The target was an HTH hxlR-type domain-containing protein.

Target sequence: MPVSPIAPLSQMMAEYSDPSQCPVRNVLDQLGDKWSVLIISALAHRPYRFGELKREISDISQRMLTQTLRDLQADGLIERTVFPTTPPSVEYKLSPMGHSFLVPLSAMVDWAFEHFPAIREARQEFAKAA

Starting binder sequence: SDPEADREFEELIEEIKELYRLAQEAEERDPARARELYRQALRIAWFIYVRLRGRLSPENKRRYDEMVEEVMERQHRLRKRLAAQ

Predicted starting complex, target first:
């Protein structure tokens, strides 16, 4: 008998009875916002200073960029390096774990471009029925 | 706008246009190749979006948006045609 790739609900409840312990839920909480995706995408090419990121992601606020970088660093997805200059200069780059996320991210980007016209059609049909 | 961003945009949009042309040429003979070429073009479009679009002149933002929409719509039509077979 083939084994389901999805564990029975009772087994999942036993392993993750506290939702805060679910790996998928935790990862989505951090990486489910567009700023995390945009920052990771920008850093895929090279390390960046704060001001460079702000210029390339021009619609992000300074407060949001600061907070998102902090959160990504706290999760180990990016690395922050301080150089001993006057004043000190700071660079951000993807960690090895951050680089590994580019594979699923690229698949999501492909999917989005491929299906967005159909999503728009579905939205239009739903709005007509409402 | 940033003149450097606009110059880099010109190079990248020409790559998108070439991939788009090749994809259109391949649609009948080799639909799988056409789909891959559309995917590659749209990955370049994502690179432009993340790194350049915010710094482009208003004219180049419009050129970008129009090109991406055209490529997405052509890919969509191909996907629908193949699904009907």
């Amino acid at each position: 008998m083939p084994v389901s790739p999805i564990a029975p609900l009772s087994q999942m409840m036993a392993e993750y009875s506290d939702p805060s312990q679910c790996p998928v839920r935790n990862v989505l909480d951090q990486l489910g916002d567009k700023w995390s995706v945009l920052i990771i995408s920008a850093l895929a090419h090279r390390p960046y200073r704060f001001g460079e990121l702000k210029r390339e992601i021009s619609d992000i606020s300074q407060r949001m960029l600061t907070q998102t970088l902090r959160d990504l660093q706290a999760d180990g997805l990016i690395e922050r390096t301080v150089f001993p200059t006057t004043p000190p200069s700071v660079e951000y780059k993807l960690s090895p774990m951050g680089h590994s996320f580019l594979v699923p991210l690229s698949a999501m980007v492909d999917w989005a471009f491929e299906h967005f016209p159909a999503i728009r059609e579905a939205r239009q049909e739903f709005a007509k029925a409402a | 706008s940033d003149p450097e961003a606009d110059r880099e945009f010109e190079e990248l949009i020409e790559e998108i246009k070439e991939l788009y042309r090749l994809a259109q040429e391949a649609e009948e003979r080799d639909p799988a190749r056409a789909r891959e070429l559309y995917r590659q073009a749209l990955r370049i479009a994502w690179f432009i979006y993340v790194r350049l679009r915010g710094r482009l002149s208003p004219e180049n933002k419009r050129r970008y948006d129009e090109m991406v929409e055209e490529v997405m719509e052509r890919q969509h039509r191909l996907r629908k045609r193949l699904a009907a077979q």

All structures and binding outcomes described here were computed, not measured experimentally.

## Variant 1

The binder received Gly54→His, Glu69→His and Glu73→Tyr. Gly54, in a loop, had grazed target Ser58, and both helix 3 glutamates had formed salt bridges with target Arg120. Predicted binding was greatly reduced, and no reliable complex emerged. Lost charge pairing or lost glycine flexibility may have been responsible.

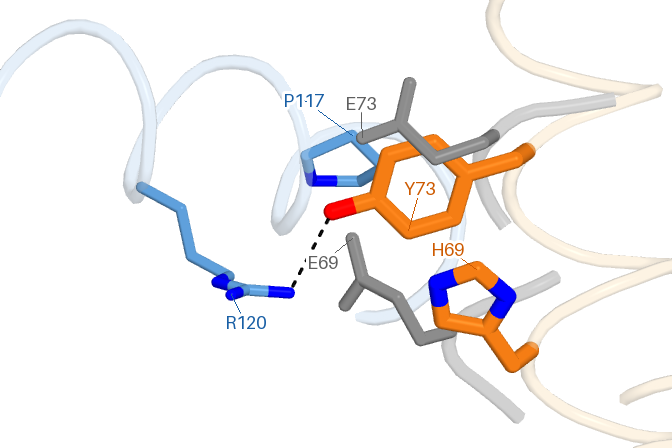
Glu73→Tyr and Glu69→His are shown near target Pro117 and Arg120, with old side chains gray, new ones orange and target residues blue. These views use one predicted model apiece and draw its polar contacts as dashes; the description keeps to bonds found in a majority of the models.

## Variant 2

Arg51→Gln and Leu52→Tyr altered helix 2. Arg51 had packed against and hydrogen-bonded to target Tyr48 while pairing with target Glu56; Leu52 had no stable contact. Predicted binding was essentially unchanged, and the starting sequence remained the working design. Gln51 kept the hydrogen bond and Tyr52 brushed target Glu56, suggesting that the salt bridge from position 51 was dispensable.

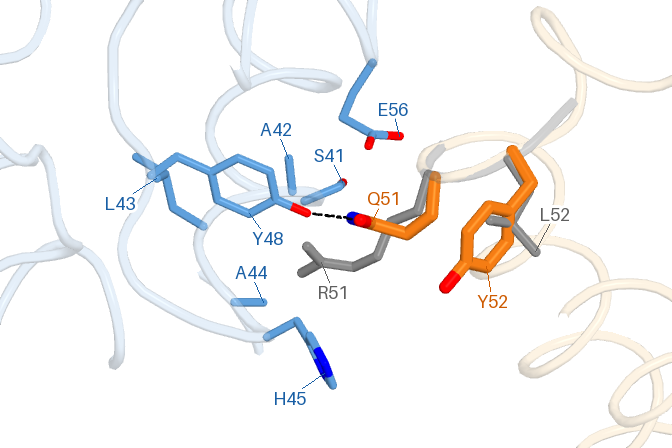
Arg51→Gln and Leu52→Tyr are shown with target His45, Tyr48 and Glu56.

## Variant 3

This variant combined Leu42→Met and Arg51→Tyr in helix 2 with Gln75→Tyr in helix 3. Leu42 had contacted target Phe113, Arg51 target Tyr48 and Glu56, and Gln75 target Glu114. The combination was predicted to be very harmful. The binder could not be placed with confidence, leaving the cause unresolved.

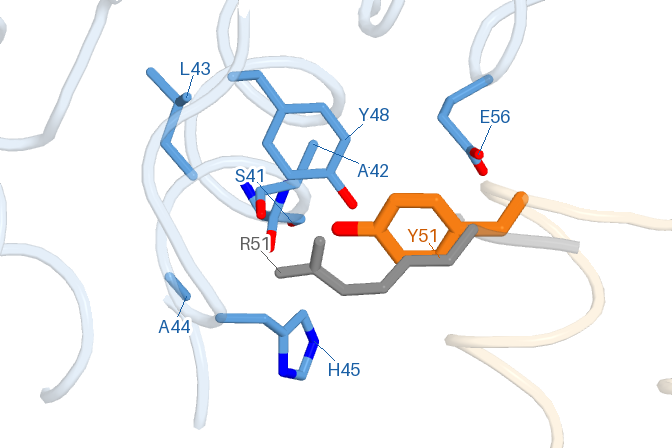
Arg51→Tyr is shown with target His45, Tyr48 and Glu56.

## Variant 4

Arg51→Asn was paired with the loop substitution Arg55→Lys. Both arginines had formed salt bridges with target Glu56, the first also touching target Tyr48 and the second the target's own Arg55. The pair was predicted to be harmless but was not adopted. Asn51 hydrogen-bonded to target Tyr48, and Lys55 kept its salt bridge despite lying near the like-charged target Arg46, which probably preserved enough of the polar network.

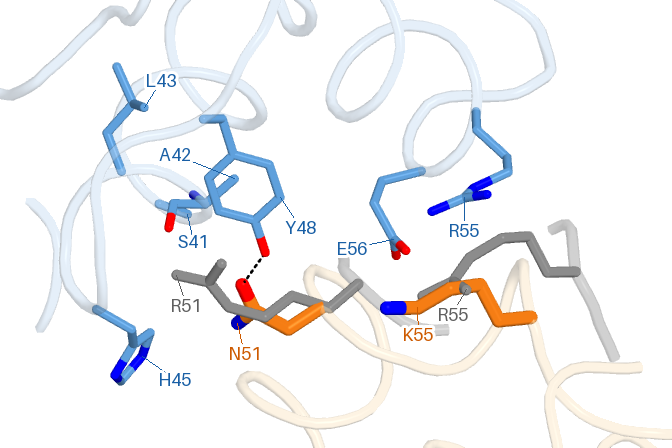
Arg51→Asn and Arg55→Lys are shown with target Tyr48, Arg55 and Glu56.

## Variant 5

Trp46→Tyr accompanied Arg51→Tyr and Arg55→Lys, which replaced the two partners of target Glu56. Trp46, in helix 2, had rested on target Leu38, Ser41, Val109 and Phe113, hydrogen-bonding to the serine. Predicted binding was sharply reduced, with no dependable binding mode. Tyrosine may be too small to span that largely nonpolar patch, although Tyr51, shared with variant 3, was also suspect.

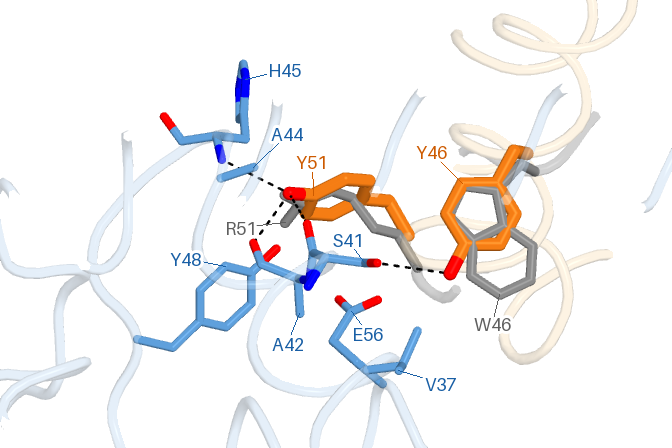
Arg51→Tyr and Trp46→Tyr are shown with target Val37, Ser41, Tyr48 and Glu56.

## Variant 6

Arg55→Tyr and Glu69→Asp replaced salt-bridge partners of target Glu56 and Arg120, respectively. Predicted binding was reduced. Asp69 kept its bridge, Tyr55 hydrogen-bonded to target Arg46, and binder Arg79 gained polar contacts with target Glu114 and His115. However, target Glu56 lost its bridges to both binder positions 51 and 55, which plausibly outweighed these gains.

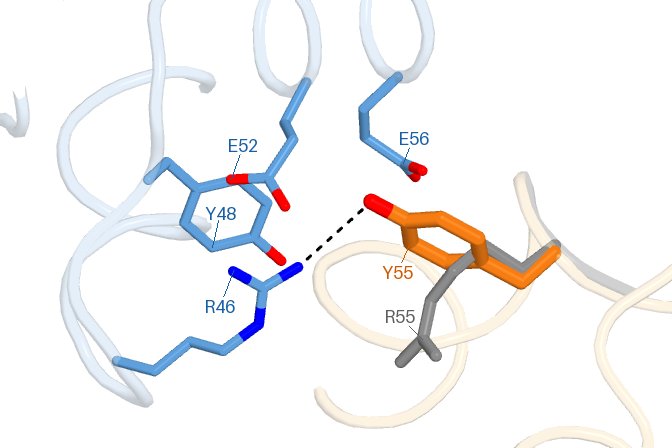
Arg55→Tyr is shown with target Arg46, Tyr48, Glu52 and Glu56, the old binder overlaid on the new pose.

## Variant 7

Leu42→Gly and Met72→Leu changed two residues lying against target Phe113, with Met72 of helix 3 also reaching target Phe116. Together they were predicted to be harmful. Leu72 kept both contacts and added target Pro117, but Gly42 scarcely reached the surface. Binder Ala45 and Val71 now met target Phe113 while Trp46 lost it, suggesting poorer packing around the ring; glycine may also have destabilized the helix.

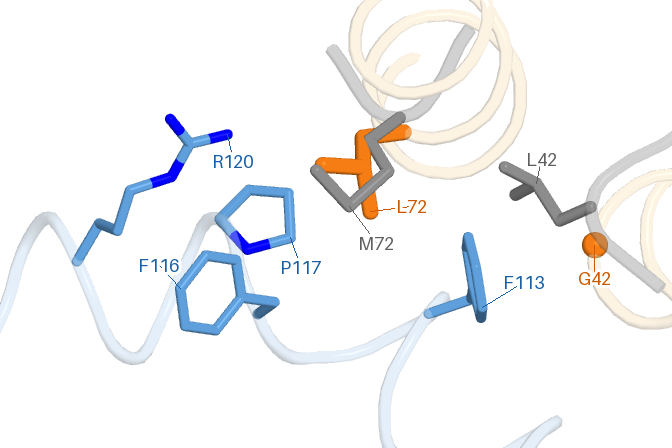
Met72→Leu and Leu42→Gly are shown with target Phe113, Phe116 and Pro117.

## Variant 8

Arg43→Trp in helix 2 was combined with Glu69→Phe and Arg79→Lys in helix 3. Arg43 and Glu69 had paired with target Asp110 and Arg120, and Arg79 had leaned on target Glu114. Predicted binding was greatly reduced, and no credible complex formed. Trading two salt bridges for bulky aromatics probably suited these charged sites poorly.

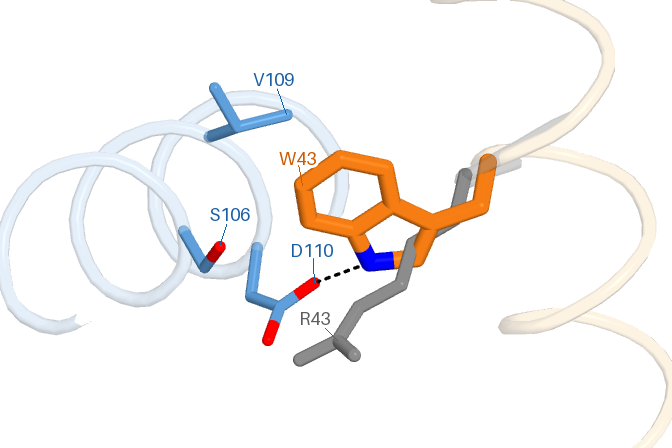
Arg43→Trp is shown with target Ser106, Val109 and Asp110.

## Variant 9

Arg39→Ala and Glu73→Ser shortened a helix 2 residue resting on target Asp110 and a partner of target Arg120. Predicted binding was reduced. Neither small side chain held a contact, and a new salt bridge from binder Arg79 to target Glu114 apparently did not compensate.

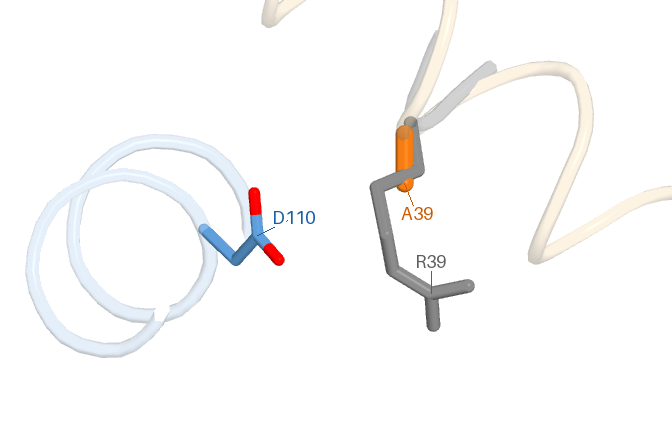
Arg39→Ala is shown with target Asp110.

## Variant 10

Val50→Leu in helix 2 came with Arg81→Lys in helix 3. Val50 had sat against target Ser41 and Ala42, whereas Arg81 had no lasting contact. Although conservative, the pair was predicted to be very harmful. No trustworthy pose was available to explain this, but leucine may have been too large for the close approach to those small residues.

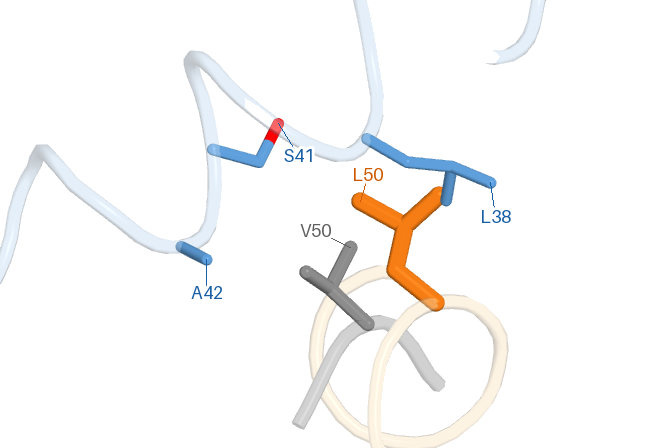
Val50→Leu is shown with target Leu38, Ser41 and Ala42.

## Variant 11

Phe47→Asp and Leu52→Tyr replaced two helix 2 residues that lacked consistent target contacts. Predicted binding was improved, and this became the working design. Asp47 packed against and hydrogen-bonded to target His45, while Tyr52 stayed unengaged and binder Arg51 lost its polar bonds to target Tyr48 and Glu56. A carboxylate suits histidine's polar ring and was the likelier contributor, though it was not tested alone.

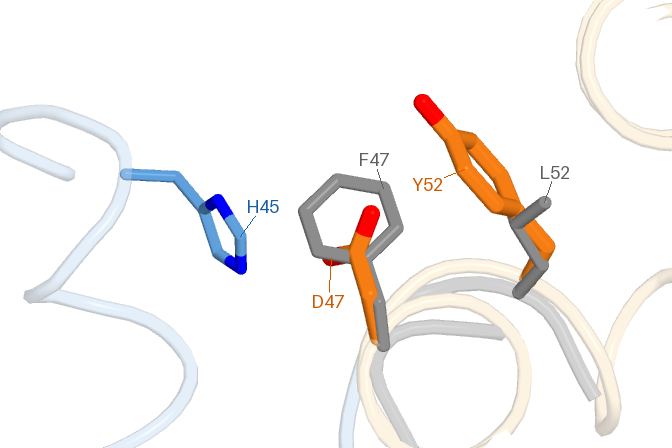
Phe47→Asp and Leu52→Tyr are shown with target His45.

## Variant 12

Leu42→Asn in helix 2 and Val68→Leu in helix 3 bordered target Phe113, which Leu42 had packed against and Val68 had only skimmed. Predicted binding was greatly reduced. Both new residues touched the ring, while binder Arg39 switched its salt bridge from target Asp110 to Glu114 and binder Gln75 lost its packing. A polar amide probably matched the aromatic surface badly, although crowding by Leu68 was also possible.

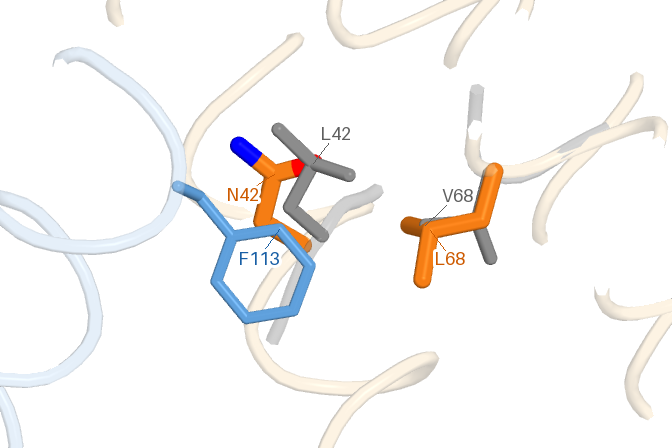
Leu42→Asn and Val68→Leu are shown with target Phe113.

## Variant 13

Arg51→Gln was combined with Ala83→Glu. In the working design, Arg51 lay against target His45 and near target Arg46, while Ala83 in helix 3 had no regular partner. The pair was predicted to be helpful and was carried forward. Gln51 retained the histidine contact, and Glu83 remained unengaged. Binder Tyr49 regained packing with target Leu38, and Tyr52 formed a backbone hydrogen bond with target Glu56. Relief of repulsion between the arginines may have contributed.

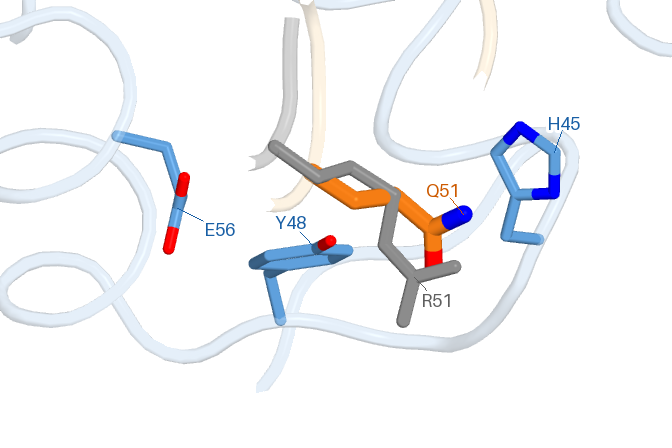
Arg51→Gln is shown with target His45, Tyr48 and Glu56.

## Variant 14

The loop substitutions Arg53→Tyr and Arg55→Thr were joined by Glu73→Leu. Binder Arg53 had grazed target Glu56, binder Arg55 had formed a salt bridge with it, and Glu73 had paired with target Arg120. Predicted binding was improved, and all three entered the working design.

Thr55 packed against target Arg55 and Glu56 and hydrogen-bonded to the latter, which also gained a backbone hydrogen bond with binder Gly54. Tyr53 remained marginal, and Leu73 settled on target Pro117. Close hydrogen bonding and nonpolar packing together seemingly outweighed two lost salt bridges.

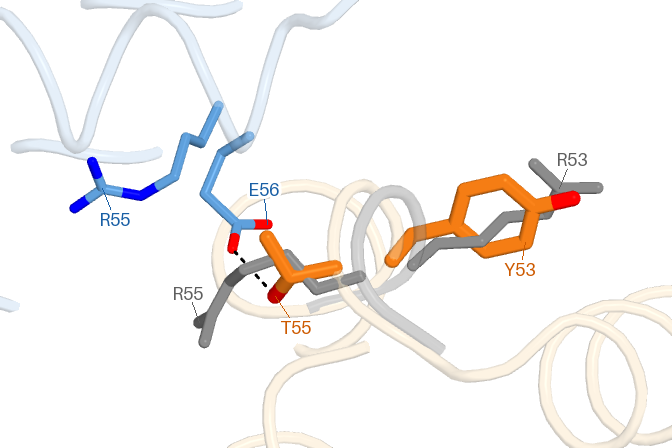
Arg55→Thr and Arg53→Tyr are shown with target Arg55 and Glu56.

## Variant 15

Asp47→Leu and Lys80→His replaced a hydrogen-bond partner of target His45 and a helix 3 residue just reaching target Glu121. Predicted binding was sharply reduced. Leu47 still touched the histidine but could not hydrogen-bond, and His80 held no contact. Binder Gln51 and Gly54 lost their bonds to target His45 and Glu56, suggesting wider disruption of the polar network.

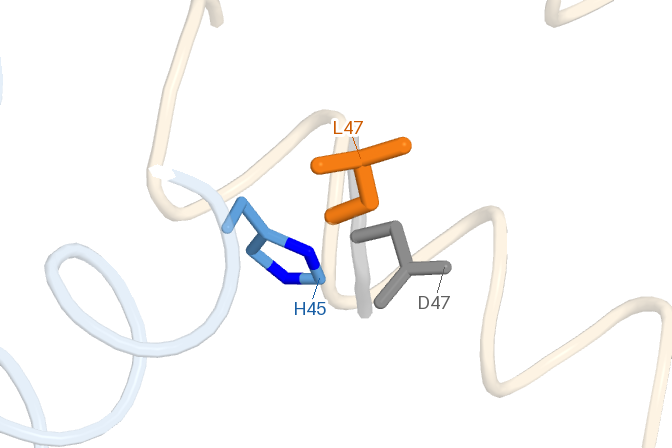
Asp47→Leu is shown with target His45.

## Variant 16

This variant carried Arg39→Ile, Tyr49→Leu and Glu69→Pro. Arg39 and Glu69 had formed salt bridges with target Asp110 and Arg120, and Tyr49 in helix 2 had covered target Leu38. The set was predicted to be very harmful. Only a faint contact between Ile39 and target Asp110 survived at these positions. The losses probably added up, and proline may have distorted helix 3.

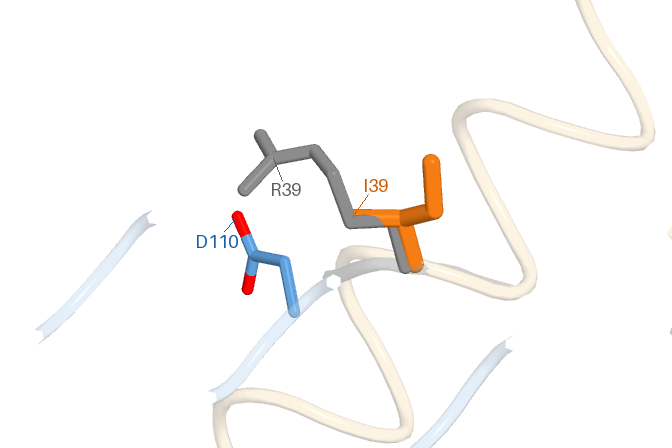
Arg39→Ile is shown with target Asp110.

## Variant 17

Asp47→Phe, facing target His45, was combined with Gln75→Arg and His76→Gln in helix 3. Gln75 had touched target Glu114, and His76 target Pro117, Ala118 and Glu121. Predicted binding was greatly reduced. Arg75 kept its contact, but Gln76 retained only the hydrogen bond to target Glu121. Phe47 lay against target His45, which lost its hydrogen bonds to binder positions 47 and 51. New polar contacts from binder Gln51 and Lys80 apparently could not offset these losses.

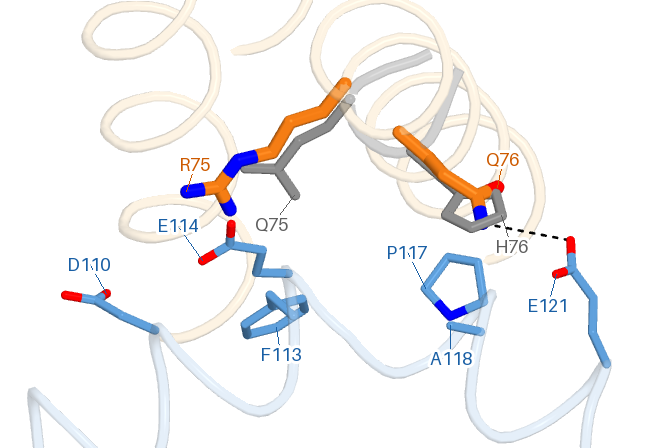
His76→Gln and Gln75→Arg are shown with target Glu114, Pro117, Ala118 and Glu121.

## Variant 18

Asp47→Asn and Tyr49→Ile changed residues contacting target His45 and Leu38, respectively. The pair was predicted to be harmful. Asn47 touched the histidine without hydrogen-bonding, Ile49 made no stable contact, and binder Arg43 lost its packing on target Asp110. Either the negative charge or the aromatic ring's reach, or both, may have mattered.

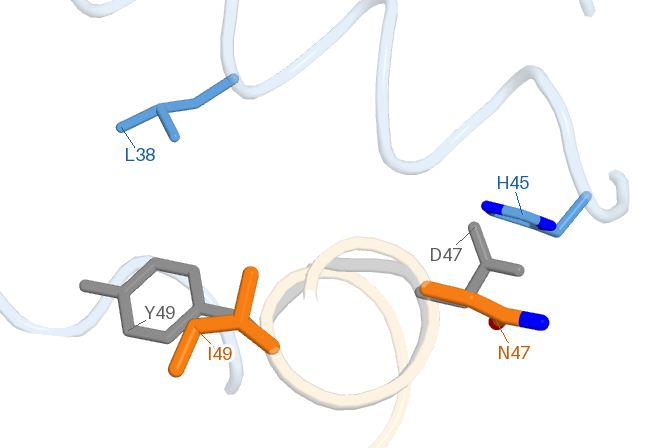
Asp47→Asn and Tyr49→Ile are shown with target Leu38 and His45.

## Final design

Variant 14 was the best overall, with a confidently modelled interface and greatly improved predicted binding relative to the start. It carried Phe47→Asp, Arg51→Gln, Leu52→Tyr, Arg53→Tyr, Arg55→Thr, Glu73→Leu and Ala83→Glu.

Final binder sequence: SDPEADREFEELIEEIKELYRLAQEAEERDPARARELYRQALRIAWDIYVQYYGTLSPENKRRYDEMVEEVMLRQHRLRKRLEAQ

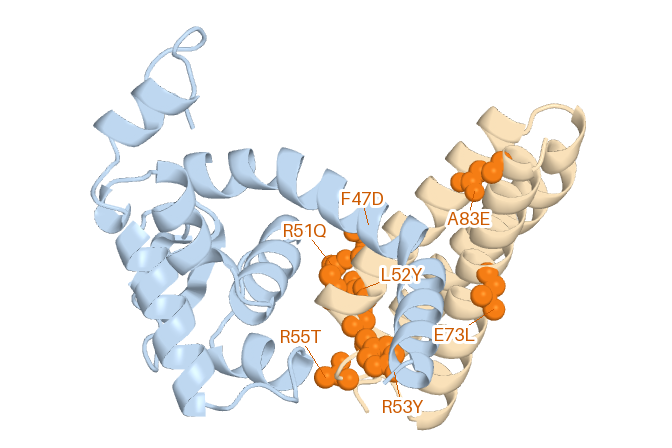
The final complex is shown with the target pale blue, the binder pale orange and side chains differing from the start as orange spheres.

## Preferences of the target

Because substitutions were always tested together, preferences at single positions remained inferences. The predictions favored a nonpolar center: binder Trp46 across target Leu38, Ser41, Val109 and Phe113, with Leu42 and Met72 also against target Phe113. Around it, they favored aromatic Tyr49 on target Leu38, compact Val50 at target Ser41 and Ala42, and Leu73 and His76 over target Pro117.

At the polar edges, they favored acidic Asp47 and neutral Gln51 at target His45, a Gly54–Thr55 loop hydrogen-bonding to target Glu56, arginines 35, 39 and 43 facing target Glu114 and Asp110, and Glu69 opposite target Arg120. They disfavored variants with glycine or a polar residue at binder position 42, a smaller ring at 46, extra bulk at 50, or loss of the carboxylate at 47 or 69.